# Swapping side chains on a minibinder against translation machinery-associated protein 16 homolog

The target is translation machinery-associated protein 16 homolog.

Target sequence: MGNLKKNLEKLKHPNSRKTMTLAKKLKKSEKKDQSKLGTHIKQNLIGEKIMWFKERIPEECEVFDKEQTLKLIESYLSRFDEELEQIALKNSIGQRKNRQHASREDVINMTRKKEQDEFETCGIEIPDLMDPQQMNVLRNWNGELRFLQHFKLKRFTKKILM

Starting binder: SEEAEEEIRRMLRAFVDFVKQLYELVVRQTKDASPEERAAIYLFGIIQLRDWYENMMRGIEEALEESQ

Here is the predicted structure of the unmutated complex.
């Protein structure tokens, strides 16, 4: 990155065809690197969500209906309840509140509110539990992020599932 | 349509409320935090904002495609 930039700047003709071509290649390279990092972070977050659902679908169920889908989503949205109970228990026993527990509680509460609000407005994207093909993709997924492209995530809102 | 406009308005209100609550969380948690803790809190906030914004945009785009 640094040496490439210095060499481009040494060309010292900002409007020449050669300079413009090199500048475009440099900008494209920087955009690629940034996009690649953002994609990896996004893939990890999606992968954690999909794995949560994979671990909780029954082997015998070919597809979910609306009621089953709603119940599983509501379970997902409340997945932090046990951790919140542990934090509350420690506080009620007279253990001093430390920054790590207070910070974690704030993050959990913010995340729960965000996800609930999304589900009630724009929706959440999860594997299509109502499609037999996508259920098979989910059951056979080994957790490797490179295979996420096999999922056709579907948007579910509370309104759609009621 | 009137119904679609109301849904968009609800999305925007929820997003604005979230931004306000997130700002308050960030201020509260960075006040006595170490530099490493502050960096983690800022990153959490940016990721949450980006994630909701992108989700909202995809949702609007899907709604527009279905109306065609």

All structures and binding outcomes here are computed predictions, with no experiments behind them.

Trial 1. What is the call on L25K + W52H + N55L + E62P: keep, cut, or indifferent? Result: Cut; predicted binding is far worse than for the template, the best design so far. In the starting binder, L25 on helix 1 rests against the target's D106 and M110. On helix 2, W52 covers the target's K114, D117 and E118, N55 makes hydrogen bonds, and E62 pairs with the target's R155. The variant has no reliable pose, so no one swap can be blamed, though proline generally disrupts helices.

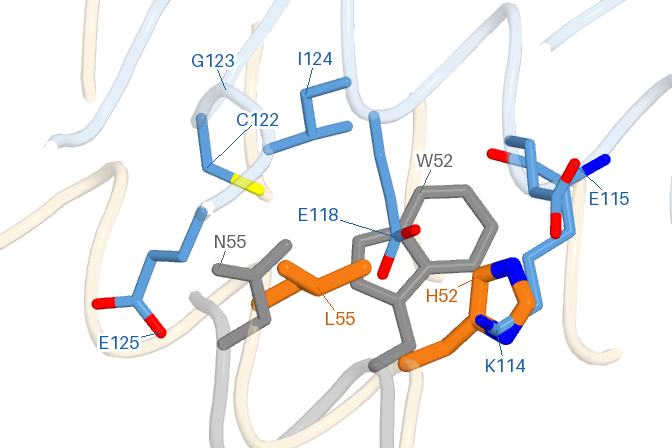
N55L and W52H on the earlier pose near the target's K114, E118 and G123, with old side chains gray, new ones orange and target residues blue. Each close-up shows one of several predicted models, with close polar atoms joined by dashes; the description keeps to bonds found in a majority of the models.

Trial 2. How does N55S compare with the template? Result: It is predicted to underperform. The binder's N55 hydrogen-bonds to the target's E118, R155 and G123 backbone, and serine keeps only the bond to E118. It is likely too short to bridge several partners.

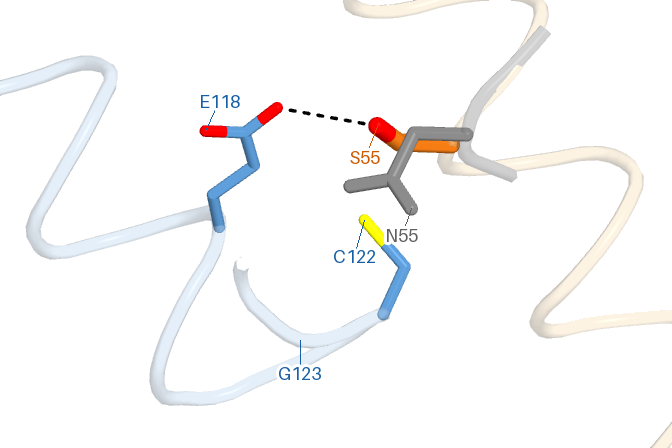
N55S beside the target's E118, C122 and G123, with the old binder laid onto the new pose.

Trial 3. Is R58L predicted to improve on the template? Result: No, it is a step backward. On helix 2, R58 forms a salt bridge with the target's E125, although it also sits near the target's positive R155. Leucine merely leans on R155. The likely problem is giving up a charge pair without making another.

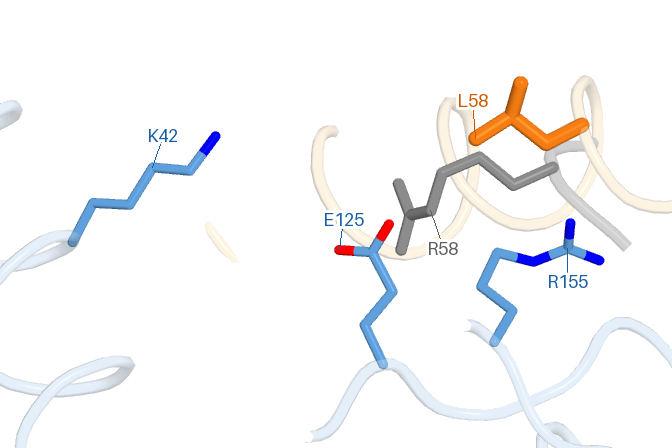
R58L with the target's K42, E125 and R155.

Trial 4. Would A40G make the binder hold the target any differently? Result: Yes, more strongly in the prediction, and it becomes the template. Neither alanine nor glycine at this helix 2 position touches the target consistently, so direct contacts don't explain the gain. The binder's R50 picks up a hydrogen bond to the target's G38 backbone, perhaps through a small adjustment of the helix.

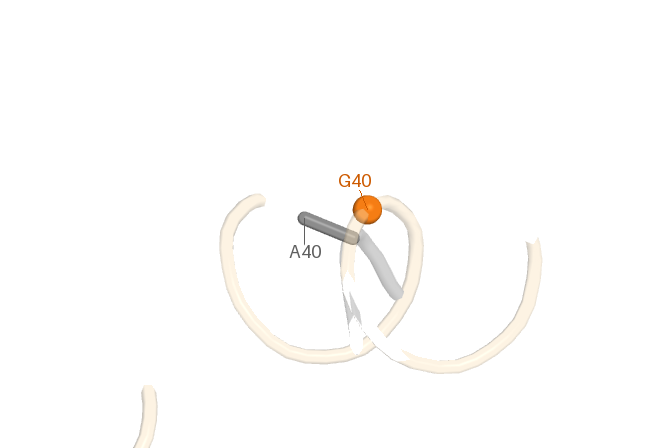
A40G, with no target residue close enough to draw.

Trial 5. What does Q29H + D32E + E54Q + R58Y do to binding? Result: It impairs predicted binding. On helix 1, histidine keeps Q29's hydrogen bond to the target's D106 but loses those to S103. Loop position 32 only grazes the target's R99 either way. Both helix 2 swaps remove salt bridges, to the target's K42 and E125, and the pose moves. Any of these losses could contribute.

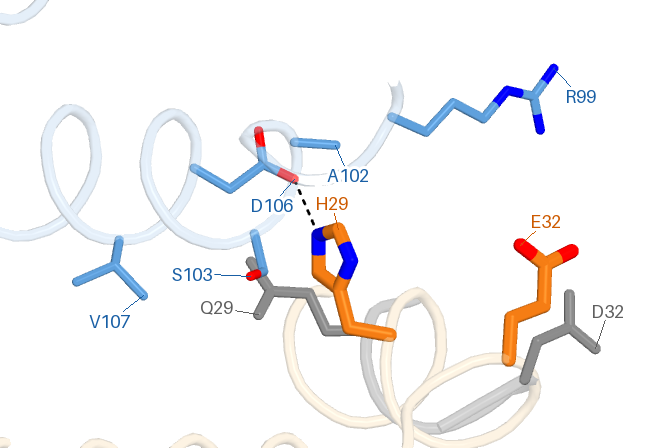
Q29H and D32E near the target's R99, S103 and D106.

Trial 6. Should we expect F44W to leave binding intact, or change it? Result: Expect a change for the worse. F44, on helix 2, nestles against the target's hydrophobic V107 and M110. Tryptophan keeps V107 but trades M110 for the target's L11, while the binder's I47, Q48 and R50 each lose a contact. The larger ring probably fits this patch poorly.

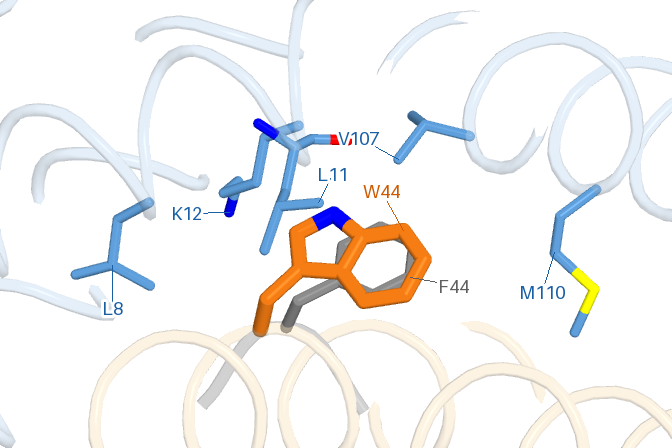
F44W among the target's L11, V107 and M110, with the old binder laid onto the new pose.

Trial 7. Keep, cut, or indifferent on R10L + D32V + F44I + W52F? Result: Cut; modelled binding worsens. Leucine cannot make the hydrogen bond from R10, on helix 1, to the target's E120 backbone, and V32 has no lasting contact. I44 leaves the target's V107 and M110 for T19 and A23, while F52 keeps K114 and E118 but drops D117. The binder's Q29 also loses bonds, so the cost cannot be assigned to one swap.

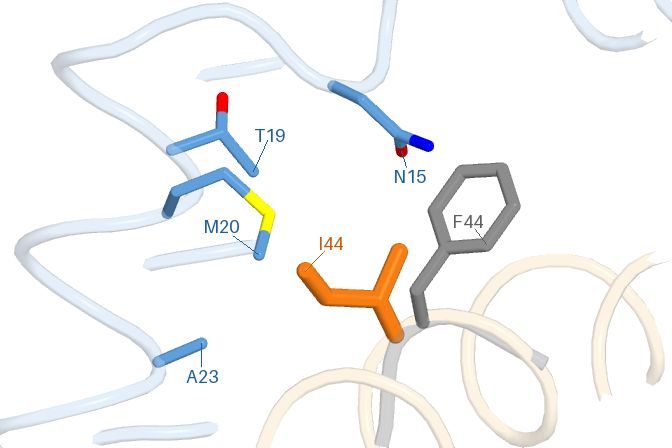
F44I by the target's T19, M20 and A23, with the old binder laid onto the new pose.

Trial 8. How does R50E + R58V measure up against the template? Result: It is expected to do worse. On helix 2, E50 exchanges arginine's hydrogen bond to the target's G38 backbone for a salt bridge with K42. V58 loses the bridge to the target's E125 and just touches R155. That echoes R58L and makes it a plausible culprit, though R50E is not tested alone.

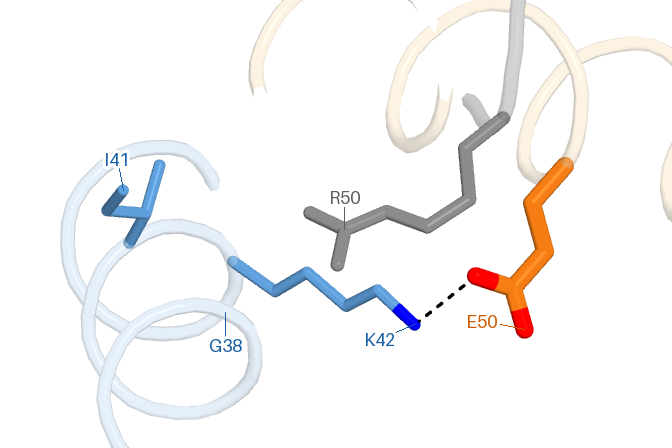
R50E with the target's G38, I41 and K42.

Trial 9. Is F44L + G59H predicted to be an improvement? Result: No, it is a big step backward. Leucine removes the ring that lies on the target's V107 and M110. Histidine adds bulk on helix 2, where G59 only brushes the target's C122 and R155. No dependable pose emerges, leaving either swap under suspicion.

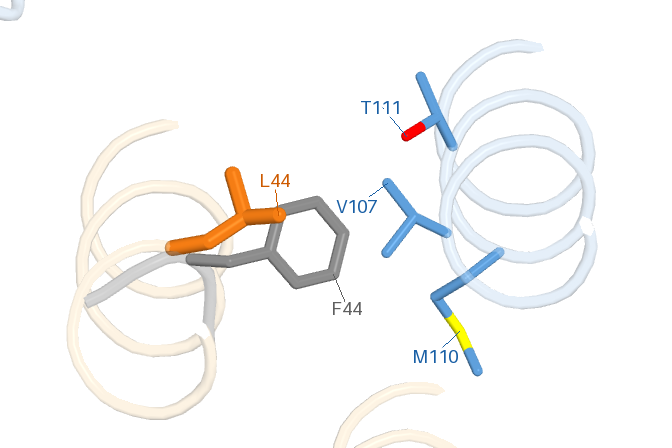
F44L on the earlier pose, next to the target's V107, M110 and T111.

Trial 10. Would F18M bind any differently from the template? Result: Yes, much more weakly according to the prediction. On helix 1, F18 lies against the target's M110 and K114, and with methionine there the complex cannot be modelled with confidence. Since both side chains are hydrophobic, the site seems to need the broad, rigid face of an aromatic ring.

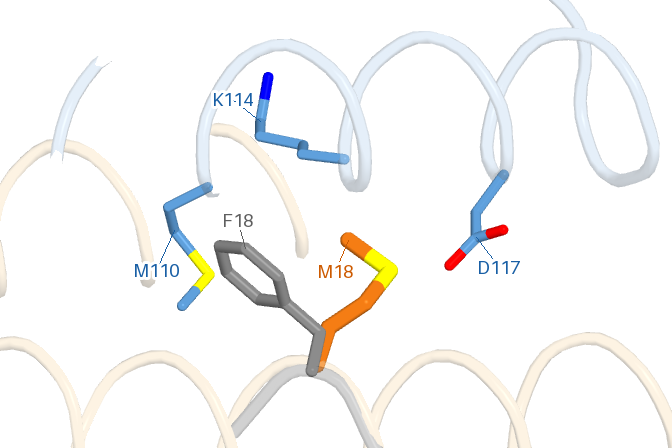
F18M on the earlier pose, near the target's M110, K114 and D117.

Trial 11. What does M11H + F18W + Q29R + W52F do to binding? Result: It enhances predicted binding, and all four swaps enter the template. On helix 1, H11 keeps methionine's packing against the target's T121 and C122 and adds a hydrogen bond to the C122 backbone. W18 extends the ring's reach to the target's K113 and hydrogen-bonds to the M110 backbone. R29 replaces glutamine's hydrogen bonds with a salt bridge to the target's D106, while F52 still covers K114 and E118. Adding polar bonds while preserving packing plausibly helps, but no swap earns individual credit.

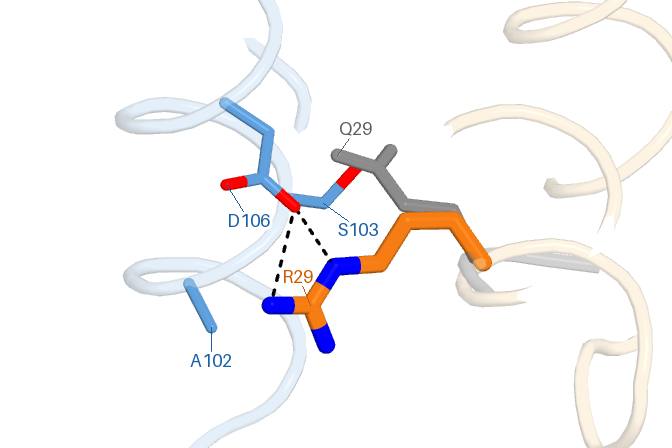
Q29R with the target's A102, S103 and D106, the old binder laid onto the new pose.

Trial 12. Should E36W + G59Y leave binding intact, or change it? Result: Expect a large change for the worse. On helix 2, E36 touches the target's L4, whereas W36 finds no stable partner. Y59 presses on the target's C122, and the binder's H11 loses its hold on that same residue, while R10 loses its bond to the target's E120. Tyrosine may be crowding out better contacts, which would fit both variants that enlarge G59.

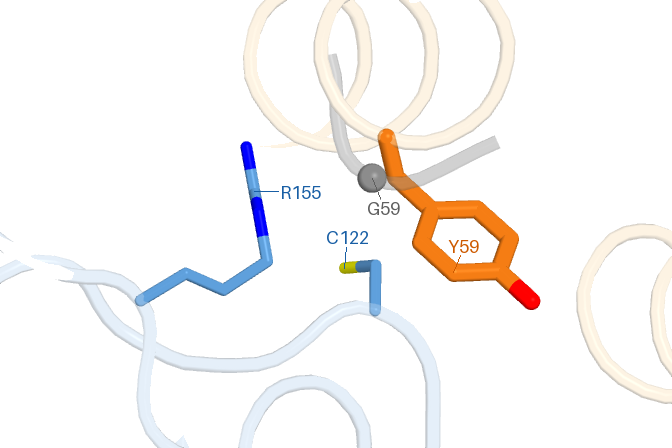
G59Y beside the target's C122 and R155.

Trial 13. What is the call on E37Y + I47M? Result: Cut; computed binding worsens. Both sit on helix 2. Y37 reaches the target's S103, where E37 had no regular contact, and M47 meets the target's I41 in place of L45. Meanwhile the binder's R29 stops packing against S103, and its L25 against M110. The new contacts may come at the expense of helix 1.

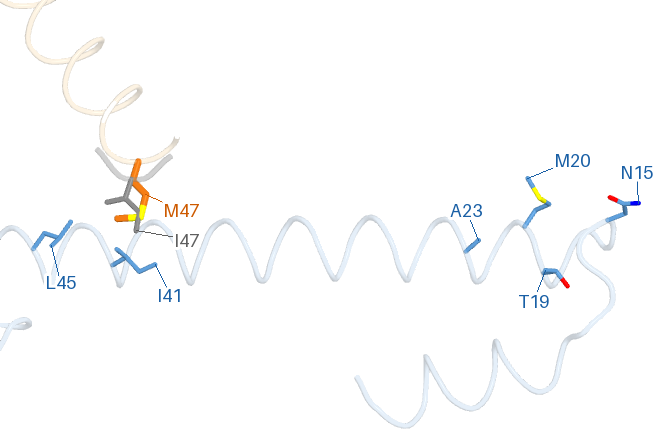
I47M with target residues including A23, I41 and L45.

Trial 14. How does L22R + R58F compare with the template? Result: It is predicted to fall far short. On helix 1, L22 packs against the target's M110, which the charged arginine hardly reaches. F58 touches the target's R155 but forfeits the E125 salt bridge. The binder shifts, and its R29 loses the bridge to the target's D106. Each swap looks mismatched to its surroundings, though their effects cannot be separated.

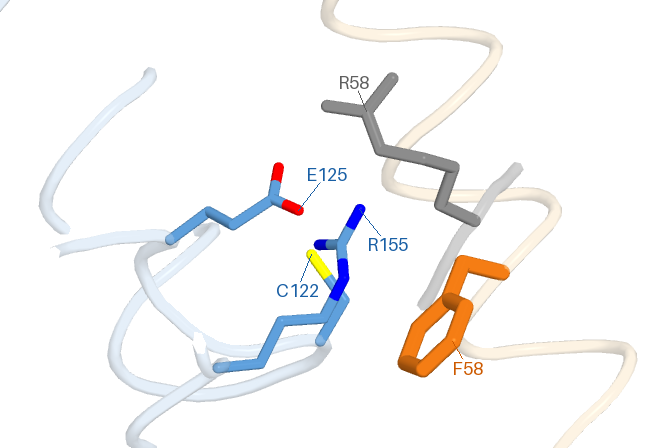
R58F near the target's C122, E125 and R155.

Trial 15. Is L25M + R58E predicted to improve on the template? Result: Yes, and the pair is carried forward. M25 touches the target's D106 and M110 just as leucine does. R58 pairs with the target's E125 but sits near the like charges of K42 and R155. Glutamate reverses this, bridging to R155 while lying near E125. Unlike the uncharged replacements, it keeps a salt bridge and may suit the local charges better, although M25 could share the credit.

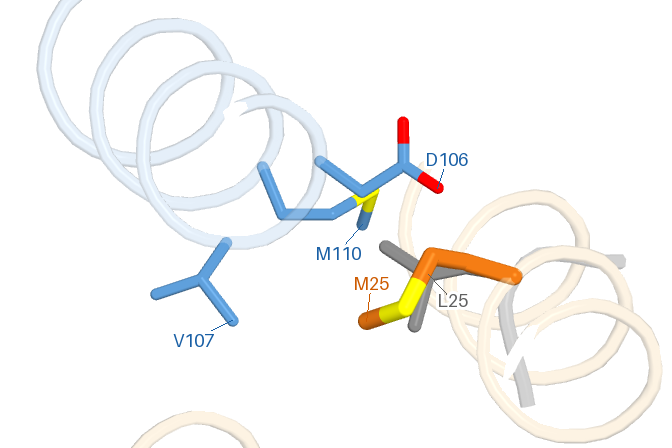
L25M against the target's D106, V107 and M110.

Trial 16. Would E37G change how well the binder holds the target? Result: No, predicted binding is essentially the same, and the template stays. The binder's E37 only skims the target's R99 and Q100, and glycine makes no persistent contact. A few contacts come and go elsewhere, but this side chain appears dispensable.

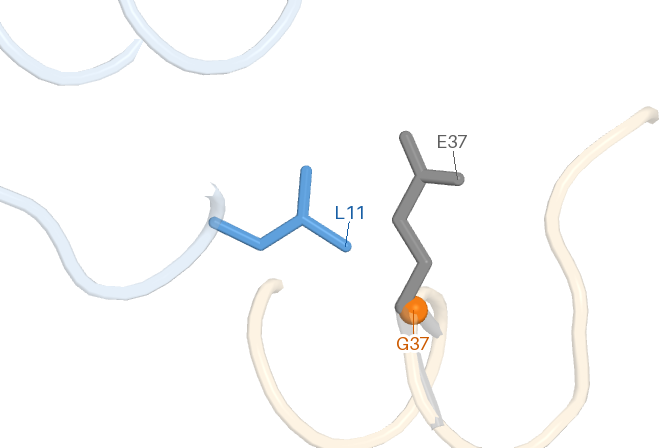
E37G and the target's L11, with the old binder laid onto the new pose.

Trial 17. What does R29S + F52L do to binding? Result: It sharply impairs predicted binding. S29 keeps a hydrogen bond to the target's D106 but loses the salt bridge and the packing on A102 and S103. L52 retains the target's K114 but not D117 or E118. The binder's R10 and H11 lose contacts too, suggesting that shrinking both side chains unsettles the wider interface.

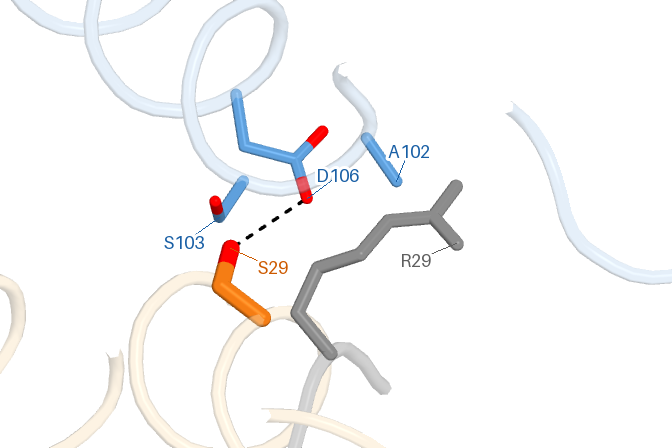
R29S with the target's A102, S103 and D106.

The best design comes from trial 15. It carries M11H + F18W + L25M + Q29R + A40G + W52F + R58E and is predicted to bind far better than the starting binder, with a confidently modelled interface.

Final binder: SEEAEEEIRRHLRAFVDWVKQLYEMVVRRTKDASPEERAGIYLFGIIQLRDFYENMMEGIEEALEESQ

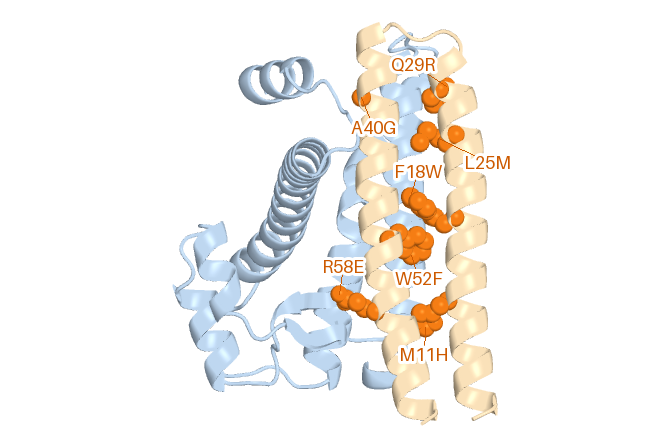
The final complex, with the target pale blue, the binder pale orange and side chains that differ from the start shown as orange spheres.

What does this target want? The predictions favor hydrophobic and aromatic cover along its helix from V107 to E118. That means an aromatic ring at binder position 18, phenylalanine at 44, a ring at 52, and nonpolar side chains at 22 and 25 against the target's M110.

Around that core, they favor matched polar partners. The binder's R28 and R29 pair with the target's D106, D51 with K114, E54 with K42, and E58 and E62 with R155. Its N55 hydrogen-bonds to the target's E118, while R10 and H11 bond to the backbone of the target's E120 and C122. Glycine is favored over alanine at binder position 40, for reasons that remain unclear.

On the binder, the predictions argue against methionine at 18, tryptophan at 44, serine at 55 and uncharged residues at 58. On the weaker evidence of combined swaps, they also discourage aliphatic residues at 44, bulk at 59, positive charge at 22 or 25, and shrinking 29 and 52 together.